The starting design is a 70-residue helical minibinder against the importin beta-2 subunit from Aspergillaceae. All structures and outcomes described here are computed, not measured.

Target sequence: MEWQPQDDPLRQLAYCLRDSLNAYDRVAQKQAEQMLIQATSSPDYVNYITYLFCTPQAPPAVSMDEQTYNVIRFAAGMNLKTKIRVAYNTITPQSLAYIKSATLVGLRDANSQVRNSAGSVITEVVSKAGLLAWPEVLHDLLTLVENTAGDVPLMAQEAAMSALAKVCEDNRKILDRDYQATALWM

Starting binder: SGSSVLDDVVEDYADEYGDLDEDDKFVLLLYIDAGLDFDPDSELYEALRRAYRRDKSPEEIQAIVDEYLQ

Predicted complex (target, then binder):
Amino acid sequence: MEWQPQDDPLRQLAYCLRDSLNAYDRVAQKQAEQMLIQATSSPDYVNYITYLFCTPQAPPAVSMDEQTYNVIRFAAGMNLKTKIRVAYNTITPQSLAYIKSATLVGLRDANSQVRNSAGSVITEVVSKAGLLAWPEVLHDLLTLVENTAGDVPLMAQEAAMSALAKVCEDNRKILDRDYQATALWM
Amino acid sequence: SGSSVLDDVVEDYADEYGDLDEDDKFVLLLYIDAGLDFDPDSELYEALRRAYRRDKSPEEIQAIVDEYLQ
């Protein structure tokens, strides 16, 4: 929330993310990966990819069509998952809070790849931090699944269900023993 | 160390769909680009996989995707 991107780094990162998944150009893919390796050492890297991931319309600095921008958002989510997997301890508490908020936004996205990557980031955070370090995650996912307010699109319910199932599967022993499954089954 | 973004994406999908060969990876990227839910049992998937194996041009392959979308 307090953090804001600078235009030139944001644009450069967006182009690298676009190229990293270009089906038709392996040279562009390899060049983008080399640039991303350098970018990941920046302390702001995780904030930049989180910003792109949770910003549904291309910001003015990243002028491109919706289809291309959605690929960038998907790539940002996958890079975020990887950063969490390999370098969780380098992520500040402020950046982690931003990531957690961004994933809940991403689960409601109109684009299925963005929804899927949000689910993947959620499960990776729980894997690294532990379920007890993100106590609200099960409740927040279940709220989307139950859709009691009636404002959750079917696709978002399905994405939340998939993420919830994965979290429960990965943490089965804790949920079966310590929580008595009451919070999960209700 | 040094896994690519594509490698990470493929590993994520392999958890659900099993190992993906090079044809699968190419088609997966086309599904991602088009904003489609990956469905290796669909007629679109098989048509794209076949087009890739036959060395169809990027323009010809994209035409298959575009026709399916509308």

The binder's first helix sets Val5 against target Ser20, Leu21 and Glu33, and Val9 against target Phe74 and Met78. Beside them, binder Asp8 and Asp12 form salt bridges with target Arg85 and Lys81, respectively. From the binder's second helix, Phe26, Leu29 and Leu30 cover a patch formed by target Leu21, Ala23 and Tyr24.

## Design 1

From what the model says, Leu29Trp likely diminishes binding greatly. The leucine rests on target Leu21 and Ala23; tryptophan also reaches Asn22 and Tyr24 and hydrogen-bonds to the Leu21 backbone. However, binder Asp33 loses its hydrogen bond to target Gln67, and the bulky ring may disturb the surrounding fit.

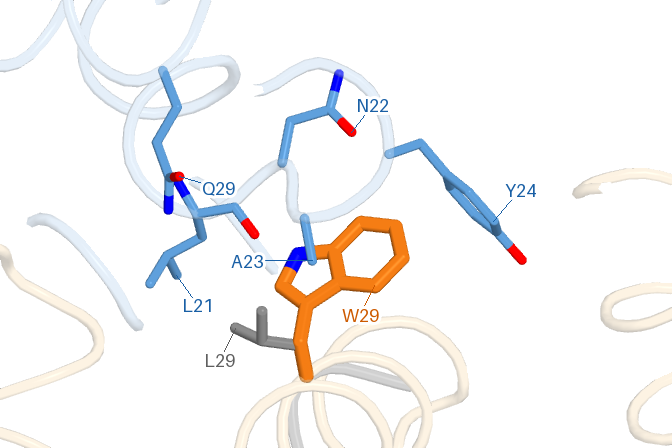
Leu29Trp near target Leu21, Ala23 and Tyr24, with the old side chain gray, the new one orange and target residues blue. In every panel, a dashed line is a polar contact in that particular model; the text goes by what most predictions agree on, which may be fewer bonds.

## Design 2

For Val9Glu, the predicted outcome is a large loss of affinity. No reliable pose emerges, plausibly because a charge now replaces the valine that lay against the target's nonpolar Phe74 and Met78.

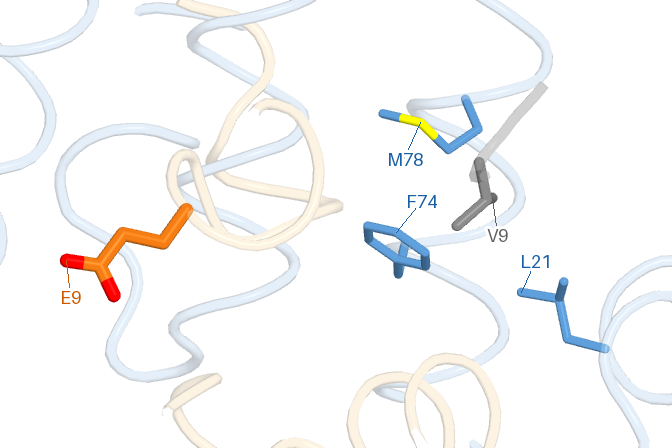
Val9Glu laid onto the earlier design's pose, with target Leu21, Phe74 and Met78.

## Design 3

Carrying Ser4Thr, the binder is expected to attach more firmly. Either residue, just ahead of the first helix, contacts target Glu33. Nearby, binder Val5 gains target Ala75, and binder Leu6 and Val9 gain target Leu21, so the branched threonine may help seat the helix. Thr4 is carried forward.

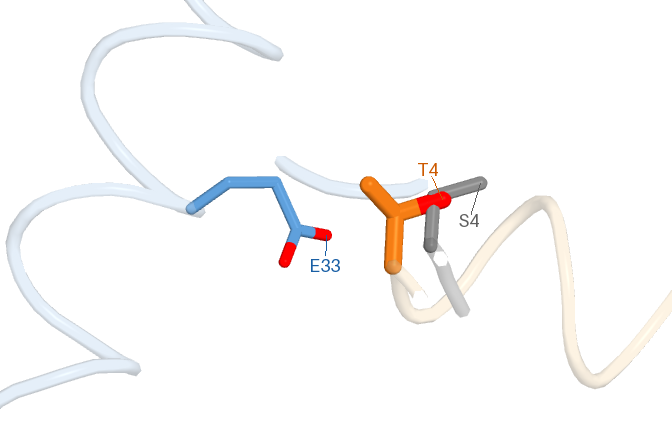
Ser4Thr beside target Glu33.

## Design 4

The model suggests that Ser3Tyr, Val5Phe, Glu11Thr and Phe26Met together enhance binding. In a shifted pose, binder Phe5 keeps target Ser20 and Leu21 and adds Leu36, Met78 and Asn79, apparently filling a largely nonpolar pocket. Binder Met26 trades target Tyr24 for Arg26 and Gln29. Binder Tyr3 only grazes the surface, and Thr11 gives up a salt bridge to target Arg85. This design alone cannot assign credit, and all four substitutions join Thr4 in the best design so far.

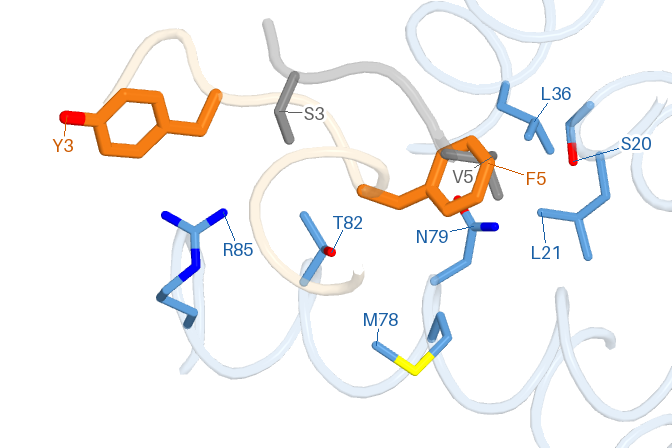
Val5Phe and Ser3Tyr with target Leu21, Leu36, Met78, Thr82 and Arg85.

## Design 5

With Leu6Ala, Asp23Glu, Leu30Phe and Tyr52Ser, the prediction is a loss of affinity. Binder Phe30 covers target Ala23 and Tyr24 as leucine did. Binder Glu23, though still acidic, loses the salt bridge to target Arg26, while Ser52, in the binder's third helix, loses tyrosine's hydrogen bonds to target Ala23 and Arg26. The pose moves, perhaps for want of these polar links.

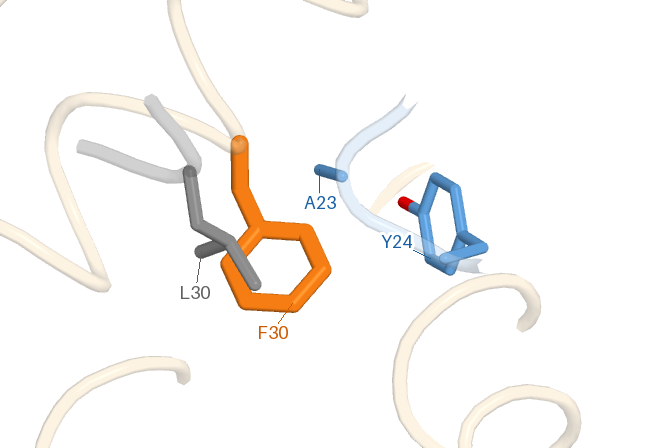
Leu30Phe beside target Ala23 and Tyr24.

## Design 6

Carrying Ser1Tyr, Phe5Glu, Leu29Phe and Pro58Gly, the binder is predicted to attach far less firmly, and it cannot be placed with confidence. A carboxylate in the pocket that held binder Phe5 is a likely cause, though the set also removes the proline that lay against target Tyr24 and Asp25.

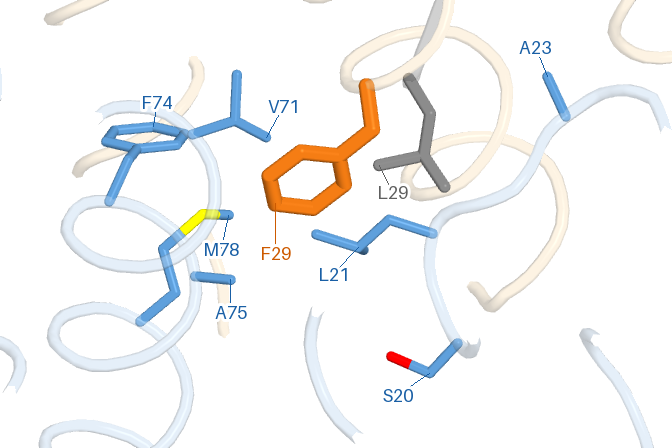
Leu29Phe with target Leu21, Ala23, Phe74 and Met78.

## Design 7

According to the model, Phe5Tyr, Leu29Gly, Tyr52Glu and Arg53Ala likely weaken binding sharply. Without a dependable pose, explanations are tentative: tyrosine brings a hydroxyl to a mostly nonpolar pocket, and glycine removes the side chain that met target Leu21, Ala23 and Gln29 and may loosen the second helix.

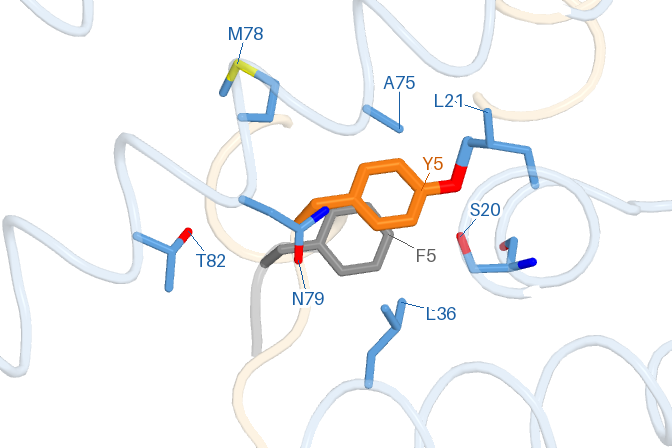
Phe5Tyr among target Leu21, Leu36, Met78 and Asn79.

## Design 8

For Leu6Met, Val9Ala, Asp12Glu and Tyr13Leu, the computed outcome is a large drop in affinity. The binder shifts, and none of these first-helix positions holds a steady contact. Their packing on target Met78 and Phe74 is gone, as are the polar bonds to target Lys81 and Ser120. In this combination, keeping the charge at position 12 does not preserve its salt bridge.

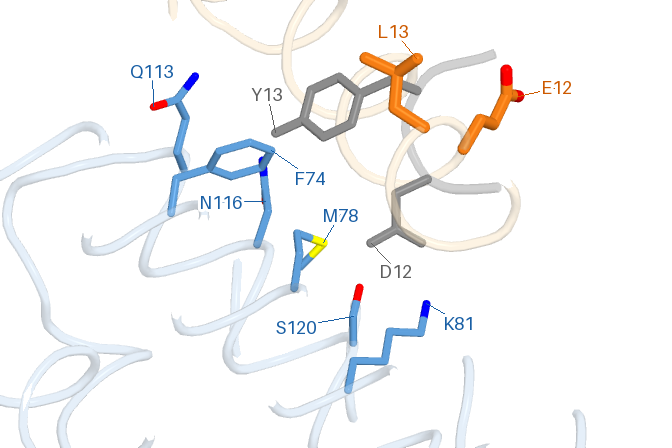
Asp12Glu and Tyr13Leu with target Phe74, Met78, Lys81 and Ser120.

## Design 9

With Tyr3Asp, Leu6Glu, Asp12Ala and Gln62Lys, the binder is expected to hold less firmly. The new acids find no steady partner, and binder Lys62 meets target Tyr24 as glutamine did. Alanine forfeits the contacts of binder Asp12 with target Met78, Lys81 and Ser120, a plausible contributor, although the whole pose also moves.

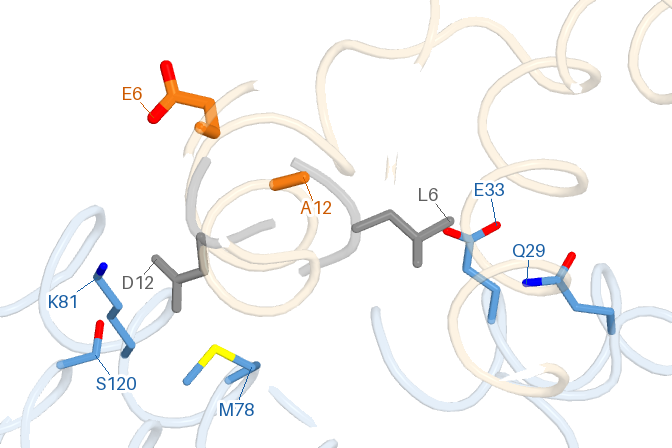
Asp12Ala and Leu6Glu with target Gln29, Glu33, Met78, Lys81 and Ser120.

## Design 10

From what the model says, Tyr3Phe, Phe5Tyr, Leu30Asn and Ile61Val likely diminish binding greatly. No trustworthy pose is found. The hydroxyl at position 5 is again a suspect, as is the reduced nonpolar surface at binder positions 30 and 61, both of which lay against target Tyr24.

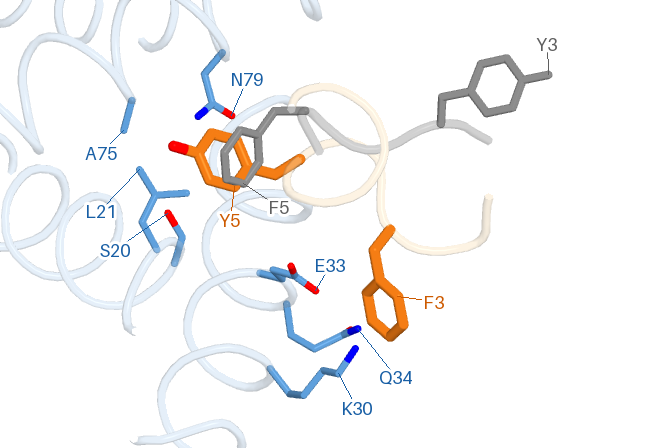
Phe5Tyr and Tyr3Phe with target Ser20, Leu21, Glu33 and Asn79.

## Design 11

For Phe5Val, the predicted outcome is a large loss of affinity. Valine touches target Leu17, Leu21 and Leu36 but no longer spans the pocket to Met78 and Asn79, and binder Thr4 loses its hydrogen bond to target Glu33. This reversal isolates one substitution from Design 4 and indicates that the best design so far depends on the phenyl ring.

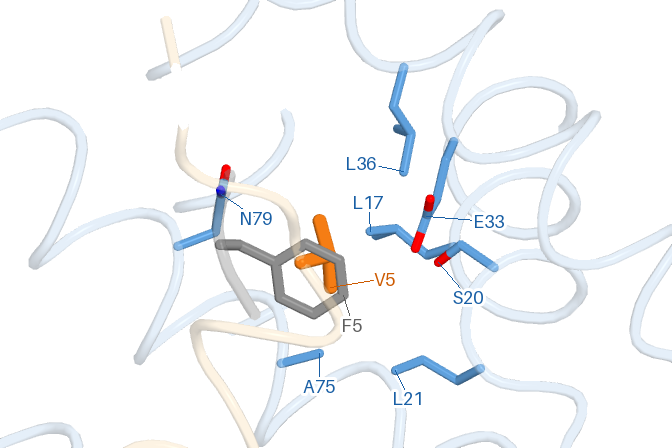
Phe5Val among target Leu17, Leu21, Leu36 and Asn79.

## Design 12

Carrying Asp12Ser, the binder is predicted to attach much less firmly. Serine stays against target Met78 and hydrogen-bonds to Thr82, but the salt bridge to target Lys81 and the bond to Ser120 disappear. A neutral hydroxyl seems a poor replacement for a carboxylate facing this lysine.

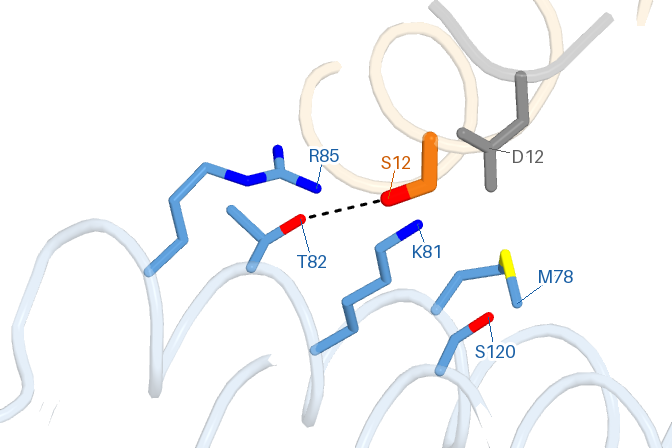
Asp12Ser with target Met78, Lys81, Thr82 and Ser120.

## Design 13

The model indicates that Phe5Ile, Asp8Glu, Tyr52Phe and Pro58Lys likely reduce binding severely. As the pose shifts, binder Ile5 misses target Leu36 and Met78, and binder Glu8 bonds to target Asn79 instead of Thr82 and Arg85. Binder Phe52 loses both of tyrosine's hydrogen bonds, and Lys58 keeps target Tyr24 but not Asp25. Any of these could contribute.

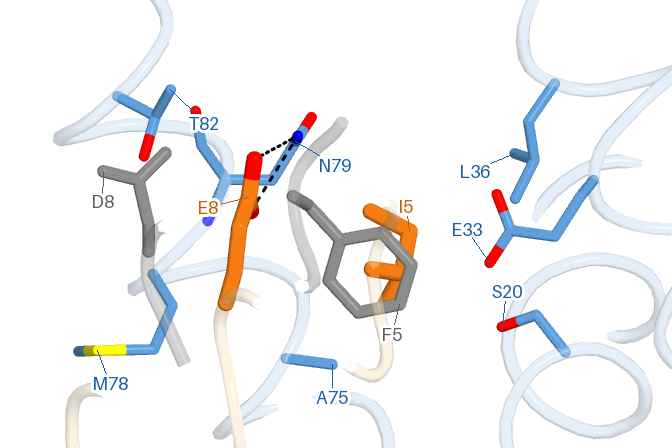
Phe5Ile and Asp8Glu with target Glu33, Leu36, Met78, Asn79 and Thr82.

## Design 14

For Asp33Gln, the prediction is lower affinity. The aspartate, in the second helix, only brushes target Tyr24, whereas glutamine hydrogen-bonds to the backbone of target Leu21. Binder Leu29 loses touch with target Ala23, but the contacts do not clearly explain the result.

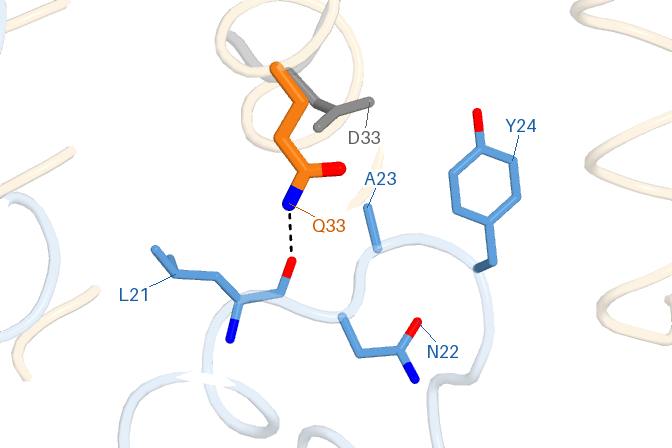
Asp33Gln beside target Leu21, Asn22, Ala23 and Tyr24.

## Design 15

With Leu6Gln, Tyr13Arg, Asp23Asn and Ile61Val, the binder is expected to hold far less firmly, and its placement is uncertain. Arginine puts a charge where tyrosine met target Phe74, and asparagine removes the charge that paired with target Arg26. Either might be costly.

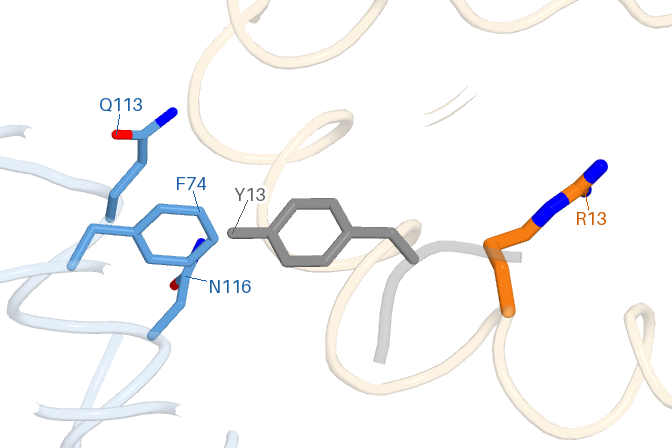
Tyr13Arg laid onto the earlier design's pose, with target Phe74, Gln113 and Asn116.

## Design 16

By the model's account, Leu30Trp likely diminishes binding greatly. Tryptophan keeps leucine's contacts with target Ala23 and Tyr24 and adds a hydrogen bond to the Ala23 backbone. Yet the pose shifts and binder Thr4 leaves target Glu33, suggesting that room for the ring comes at a cost elsewhere.

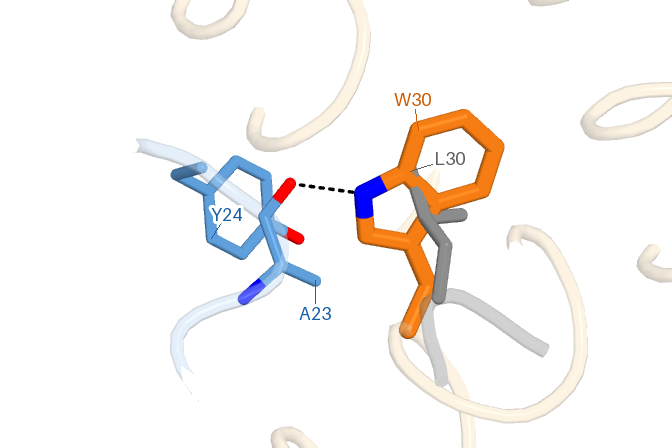
Leu30Trp beside target Ala23 and Tyr24.

## Design 17

For Phe5Met, Asp8Asn, Leu30Tyr and Ile61Pro, the computed outcome is a steep loss of affinity, with no reliable pose. Possible causes include losing the ring at position 5, neutralizing the partner of target Arg85 and putting proline into the binder's fourth helix.

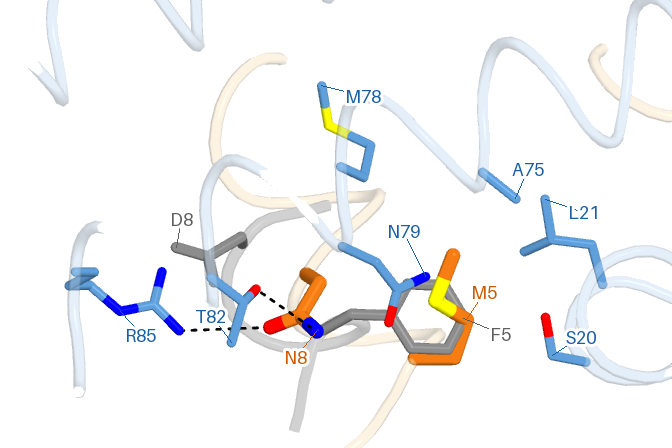
Phe5Met and Asp8Asn with target Leu21, Met78, Thr82 and Arg85.

## The overall best and its lessons

Design 4 is the overall best, with a confidently modelled interface and far better predicted binding than the start. It carries Ser3Tyr, Ser4Thr, Val5Phe, Glu11Thr and Phe26Met.

Final binder: SGYTFLDDVVTDYADEYGDLDEDDKMVLLLYIDAGLDFDPDSELYEALRRAYRRDKSPEEIQAIVDEYLQ

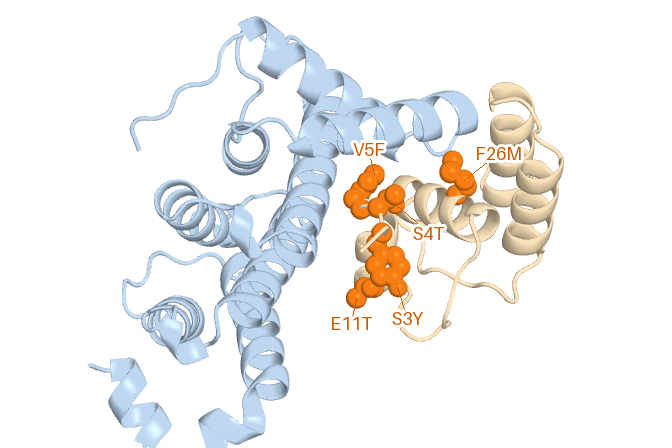
The final complex, with the target pale blue, the binder pale orange and side chains that differ from the start as orange spheres.

The predictions favor phenylalanine at binder position 5, spanning the pocket between target Leu21, Leu36 and Met78, with threonine just before it. They also favor nonpolar Val9 against target Met78 and aspartate at position 12, facing target Lys81 and Ser120. Single substitutions support each of these choices. Binder Asp8, Asp23 and Tyr52, which bond to target Arg85, Arg26 and Ala23, look worth keeping too, though they change only in combinations.

Over the target's Ala23 and Tyr24 loop, the predictions favor leucine at binder positions 29 and 30. They argue against tryptophan at either, even with its extra hydrogen bond, and against valine at 5, glutamate at 9, serine at 12 and glutamine at 33.